Mutations in a nanobody designed against a Bacteroidia acyl carrier protein

The target was an acyl carrier protein from Bacteroidia.

Target sequence: MITKDKVQSKLIDFLCCQFLVEESDIELEESLIDTGIIDSMGLIEIAFYIEKEYSFKVTEVMMNSANFGSVYKIVDFITNQSLLLGRIG

Starting nanobody (VHH), numbered sequentially along the chain: QVQLQESGGGSVQAGGSLRLSCVASGSTISNYIMDWYRQAPGKQRELVAGINNGGGTVYGDFVKGRFTISRDNAKNTVYLQMDSLKPEDTAVYYCAAVDTYSEDPTPSYWGHGTQVTVSS

All structures and effects on binding described here were computed, not measured.

Trial 1 made G55Q in CDR2, where the glycine had only grazed target M62. The mutation was predicted to be deleterious, and the starting design remained the parent. The variant could not be placed reliably on the target, so no contacts were available to explain the result.

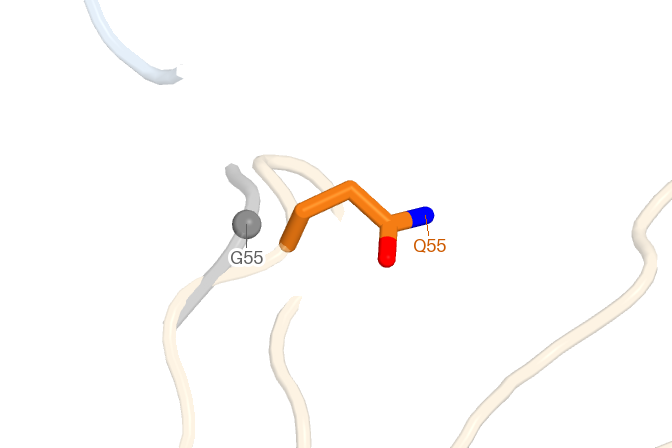
G55Q, with the old side chain in gray and the new one in orange; target residues, blue in close-ups, were too distant to be drawn here. These views use one predicted model apiece and draw its polar contacts as dashes; a bond that most other predictions lack is treated as absent in the text.

Trial 2 tested G56M+E103R. The backbone of G56 in CDR2 had hydrogen-bonded to target Q81, while E103 in CDR3 had brushed target M1. The pair underperformed in silico and was dropped. Its binding mode was uncertain, although a side chain at position 56 may have disturbed the backbone bond.

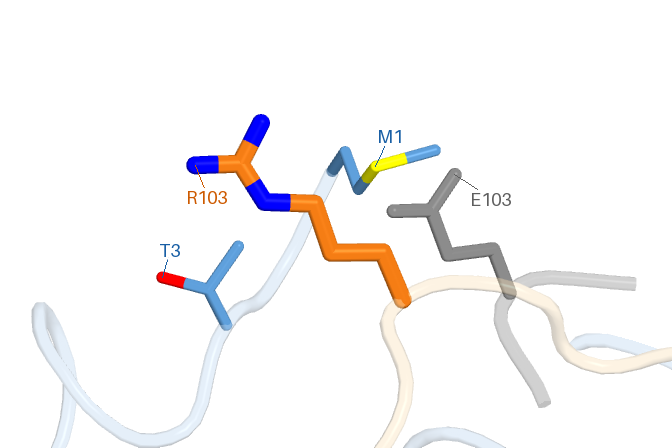
E103R, shown with target M1 and T3.

In trial 3, T57L+P105Y replaced a CDR2 threonine at the edge of target L84 and a CDR3 proline resting against target R87. Predicted affinity fell. No dependable complex emerged; losing the rigid proline might have loosened CDR3, but the two mutations were not tested separately.

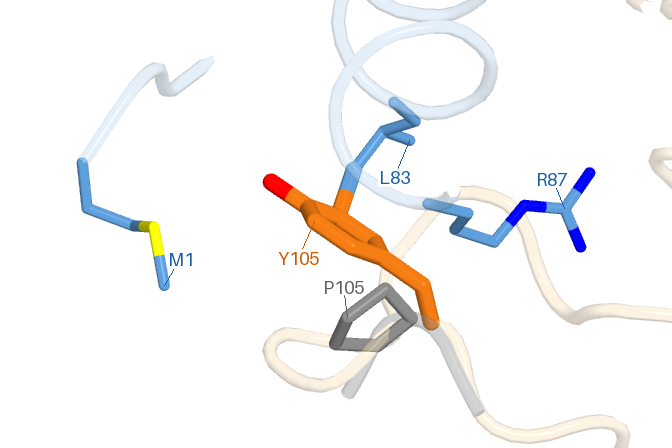
P105Y, shown with target M1, L83 and R87.

Trial 4 introduced N53S+G55K at two CDR2 positions that had made marginal contact with target N80 and M62, respectively. The result was a predicted loss. The variant had no clear placement, and such faint original contacts did little to explain why.

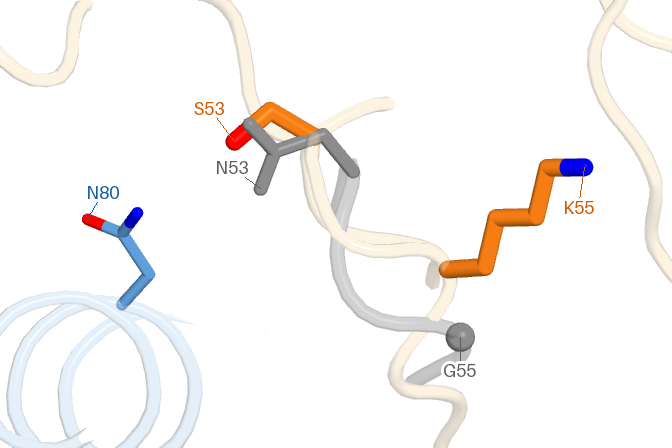
N53S+G55K, shown with target N80.

Trial 5 made G56D alone, changing the glycine whose backbone bonded to target Q81. It underperformed the parent in silico and gave no trustworthy pose. Since both methionine and aspartate had now appeared here in poorer variants, the loop may have needed the small size or backbone freedom of glycine.

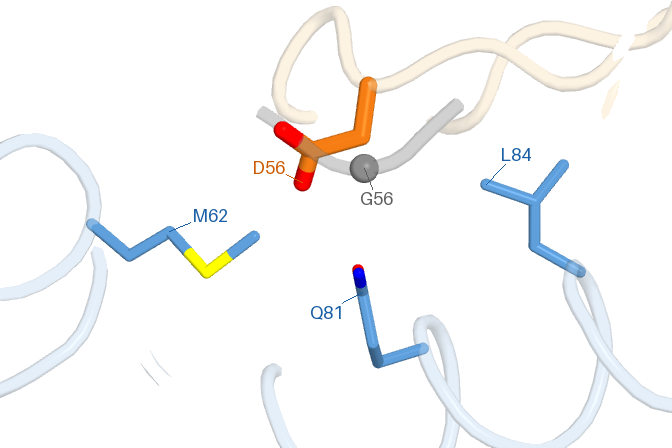
G56D, shown with target M62, Q81 and L84.

Trial 6 made V98L in CDR3, where valine had scarcely reached target L83 and R87. The mutation was predicted to be beneficial, and this variant became the parent. L98 packed against both residues, and binder Y101 gained a contact with target K4. Leucine is one carbon longer than valine, which probably let it close a gap against L83 and the nonpolar stem of the arginine.

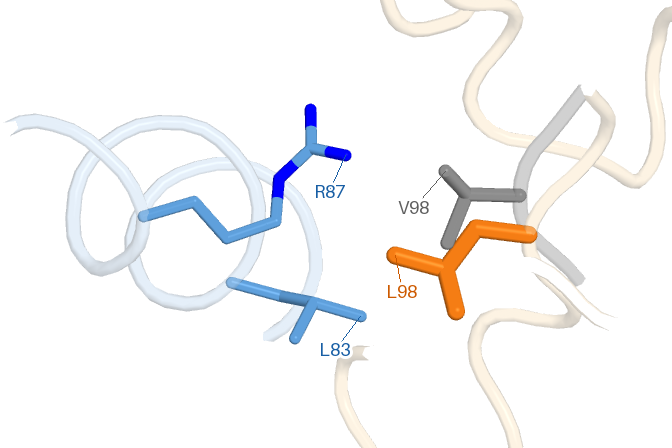
V98L, shown with target L83 and R87.

Trial 7 combined N52D+Y59K in CDR2. N52 had hydrogen-bonded to target Q81 and the backbone of target N80 while lying against L84; binder Y59 had only skimmed target I88. Predicted affinity fell sharply, and the complex was unresolved. Aspartate cannot donate a side-chain hydrogen bond as asparagine does, and its charge may have been costly near a leucine, though Y59K could also have contributed.

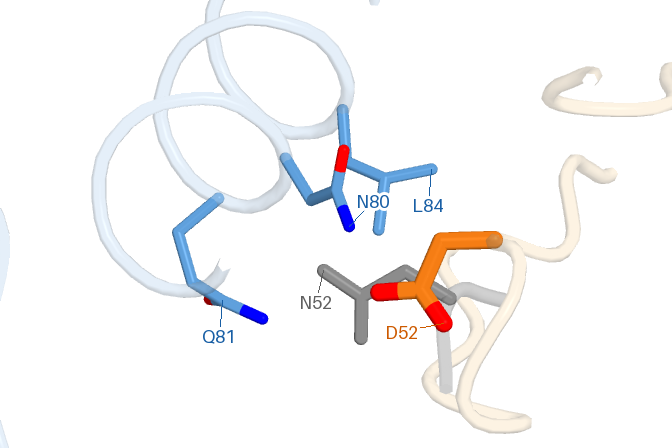
N52D, shown with target N80, Q81 and L84.

Trial 8 tried L98N+Y101W in CDR3. The leucine had packed against target L83 and R87, and the tyrosine against target K4. A large predicted loss followed, with no reliable pose. A shorter, polar residue at position 98 plausibly gave up the nonpolar packing, while the effect of the bulkier tryptophan remained unknown.

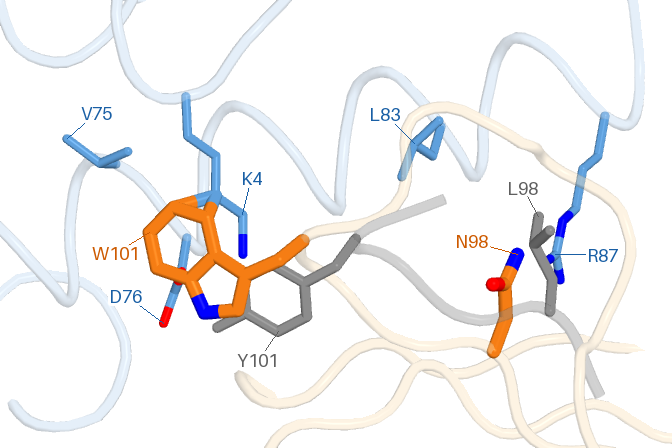
L98N+Y101W, shown with target K4, V75, D76, L83 and R87.

Trial 9 made G54N at a CDR2 glycine whose backbone hydrogen-bonded to target N67. The variant outperformed the parent in silico, so G54N was carried forward with V98L. N54 kept the backbone bond, added side-chain hydrogen bonds to target N67 and N80, and packed against F77 and N80. The bond from binder G56 to target Q81 disappeared. A small amide, able both to donate and to accept hydrogen bonds, apparently suited this partly polar site well enough to outweigh that cost.

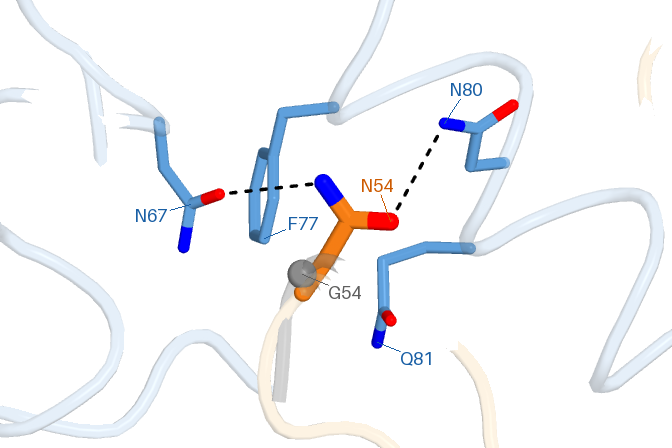
G54N, shown with target N67, F77, N80 and Q81.

Trial 10 tested D35N+G50N. D35 in CDR1 had formed a salt bridge with target R87, and G50 in CDR2 had lightly touched target L84 and R87. The combination was predicted to be strongly deleterious and could not be positioned with confidence. Removing the charge that paired with the arginine was one likely cause, and crowding at position 50 was another.

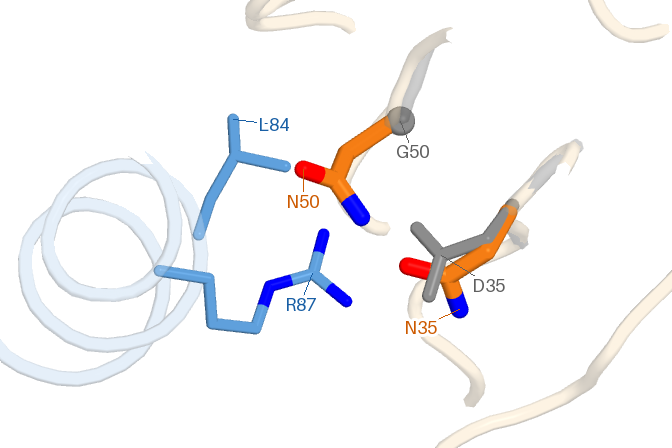
D35N+G50N laid onto the parent's pose, with target L84 and R87.

In trial 11, I33L+N52A altered a CDR1 isoleucine that sat against target L83 and L84, along with the asparagine that bonded to target Q81 and also contacted L84. The variant underperformed by a wide margin in silico, and its pose was uncertain. Alanine could not supply the side-chain hydrogen bond, and the different branching of leucine may have fitted the nonpolar surface less well.

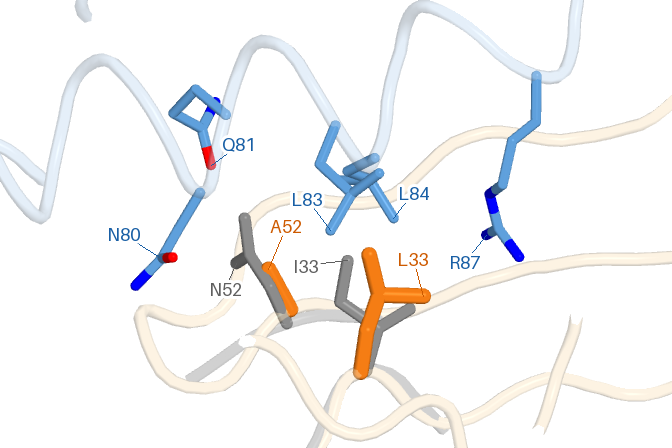
I33L+N52A laid onto the parent's pose, with target N80, Q81, L83, L84 and R87.

Trial 12 introduced G55Q+Y59F in CDR2, where the glycine had been in slight contact with target M62 and the tyrosine with target I88. Predicted affinity rose, and both mutations entered the parent. Q55 packed against target V61 and hydrogen-bonded to N64 and N67. Binder F59 still only grazed target I88, and binder Y101 lost its contact with target K4.

The new contacts suggested a role for the glutamine, yet G55Q alone had been a predicted loss in trial 1. Neighboring N54 may now have held the loop where Q55 could reach its partners, although Y59F or the earlier V98L could also have made the difference.

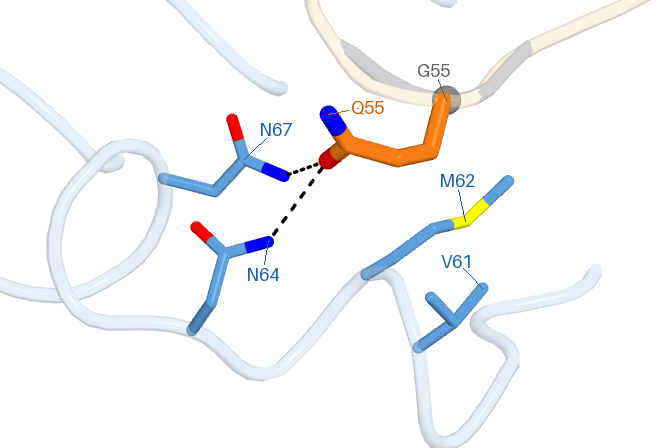
G55Q, shown with target V61, M62, N64 and N67.

Trial 13 made the reversion N54G, removing the side chain that bonded to target N67 and N80 and lay against F77. This gave a large predicted loss and no credible complex. As a single mutation, it supported the inference that the asparagine side chain anchored CDR2.

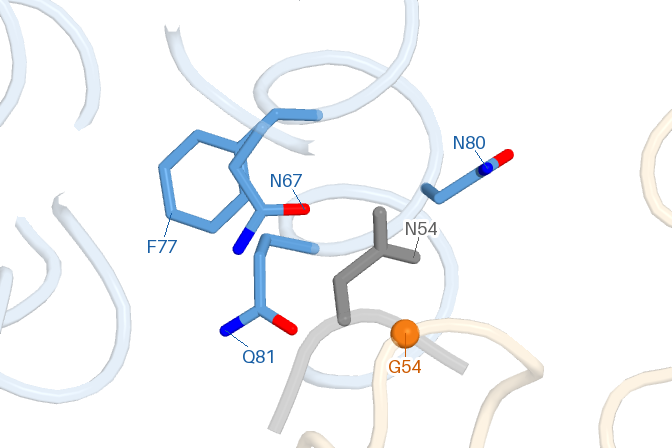
N54G, shown with target N67, F77, N80 and Q81.

Trial 14 paired N52F+S102G. N52 had hydrogen-bonded to target Q81, and S102 in CDR3 had just reached target L83. Predicted affinity fell steeply, leaving the binding mode undefined. A phenyl ring could not replace the amide's hydrogen bond and may have been too large, while the glycine could have made CDR3 more flexible.

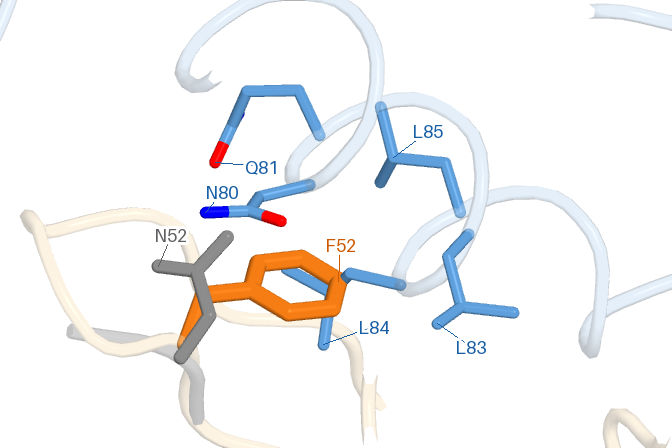
N52F laid onto the parent's pose, with target N80, Q81, L83, L84 and L85.

Trial 15 tested N52R+T57I, changing the same partner of target Q81 and a threonine on the fringe of target L84 and L85. The pair was predicted to be highly deleterious. R52 packed against target F77 and N80 instead of bonding to Q81. Binder N54 lost its backbone and side-chain bonds to target N67 and its packing against F77, although binder Y101 regained contact with target K4. The long arginine seemed to intrude on the site used by N54, but a contribution from T57I was not excluded.

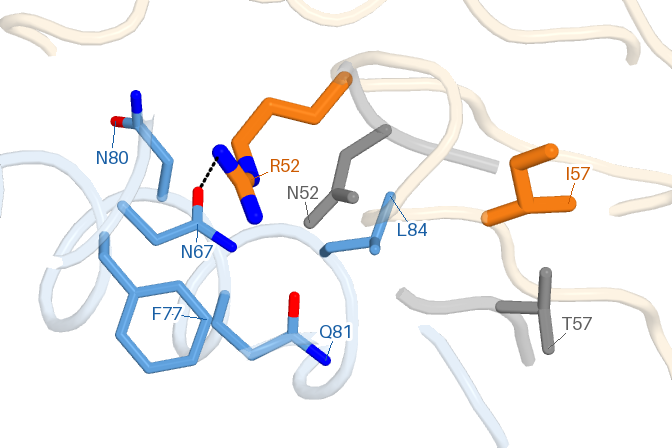
N52R+T57I, shown with target N67, F77, N80, Q81 and L84.

Trial 16 made G50F alone, at the glycine in glancing contact with target L84 and R87. It greatly underperformed in silico, and no convincing pose was found. There was probably too little room for a ring between the nanobody and the target helix, even though glycine itself had made so little contact.

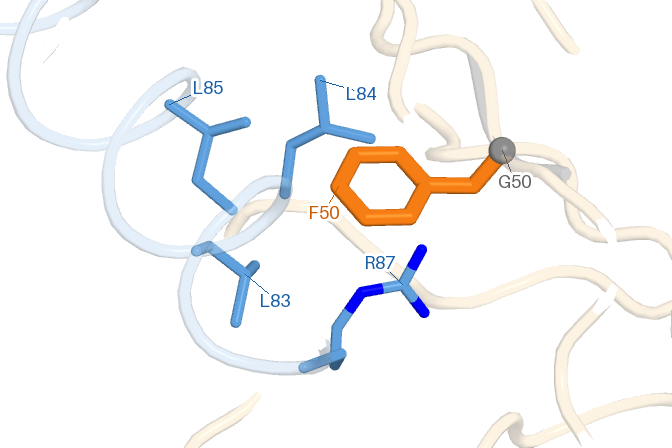
G50F laid onto the parent's pose, with target L83, L84, L85 and R87.

In trial 17, G50S+Q55N put a small side chain on that glycine near target L84 and R87, and shortened the glutamine that contacted target V61, N64 and N67. The predicted loss was large, and the placement was unreliable. The shorter amide may have fallen short of its partners, or even serine may have crowded position 50.

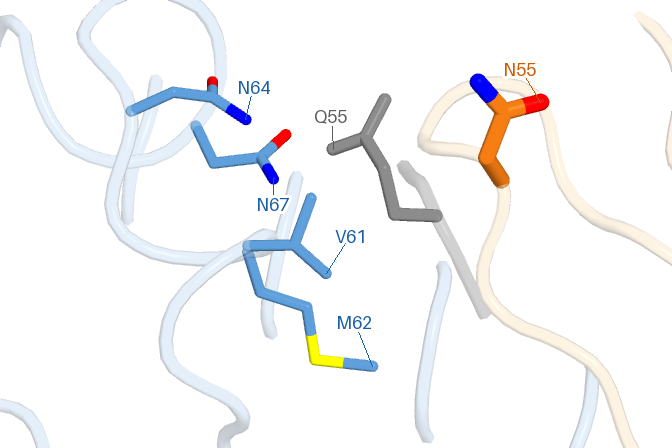
Q55N laid onto the parent's pose, with target V61, M62, N64 and N67.

Trial 18 combined G50T+N54E, replacing the glycine beside target L84 and R87 and the asparagine engaged with target N67, F77 and N80. Predicted affinity fell far below the parent's, without a well-defined complex. Glutamate is longer than asparagine, charged and without a side-chain donor, so it likely matched the site poorly. Branched threonine may also have been too bulky at position 50.

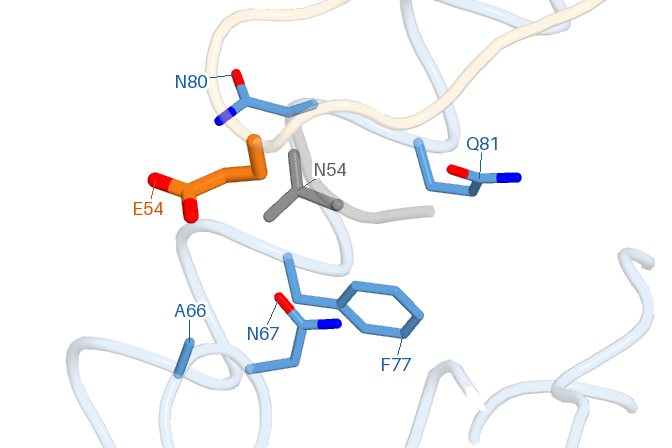
N54E, shown with target A66, N67, F77, N80 and Q81.

Trial 19 tested I51T+T100I. I51 in CDR2 had hardly touched target L84, whereas T100 in CDR3 had packed against target N80. The pair produced a predicted gain and was kept. T51 remained in marginal contact with target L84, and I100 only brushed target N80 and L83, so the contacts did not explain the improvement.

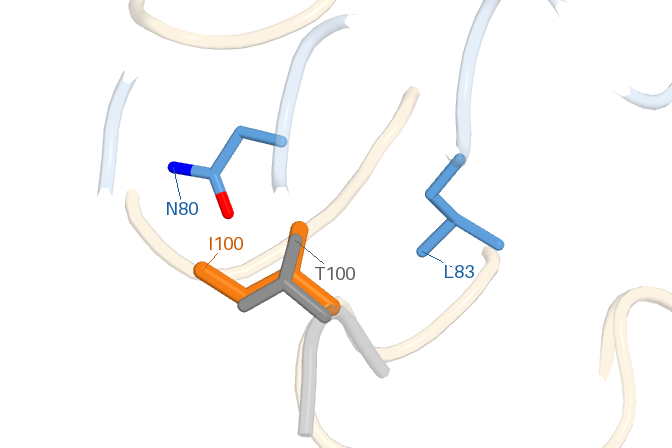
T100I, shown with target N80 and L83.

The best design overall carried I51T+G54N+G55Q+Y59F+V98L+T100I. It far outperformed the starting nanobody in silico, and its interface was predicted with confidence.

Final sequence: QVQLQESGGGSVQAGGSLRLSCVASGSTISNYIMDWYRQAPGKQRELVAGTNNNQGTVFGDFVKGRFTISRDNAKNTVYLQMDSLKPEDTAVYYCAALDIYSEDPTPSYWGHGTQVTVSS

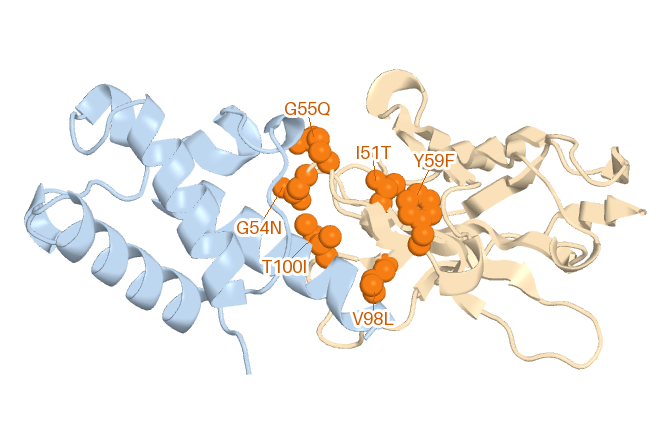
The final complex, with the target in pale blue, the binder in pale orange and the side chains that differ from the start as orange spheres.

Against this target, the predictions favored neutral amides in CDR2: N52 bonding to target Q81, N54 engaging target N67, F77 and N80, and Q55 reaching target V61, N64 and N67. The evidence was clearest for N54, which was tested alone in both directions; Q55 was favored only alongside N54, F59 and L98. Along the target's helical stretch from L83 to I88, the favored surface was mostly nonpolar. Binder I33 covered target L83 and L84, binder V58 covered L84, L85 and I88, and framework L47 met I88. Leucine was preferred to valine at binder position 98, facing target L83 and R87. That arginine also packed against binder P105 and paired with the negative charge of binder D35.

The predictions favored keeping glycine at binder positions 50 and 56. They went against every variant that replaced N52, whether with a small, aromatic or charged residue, and against those that removed N54, shortened Q55, neutralized D35 or made position 98 polar. Most of these warnings came from paired mutations, so they were less certain than those from G50F, G56D and N54G, each of which was tested alone.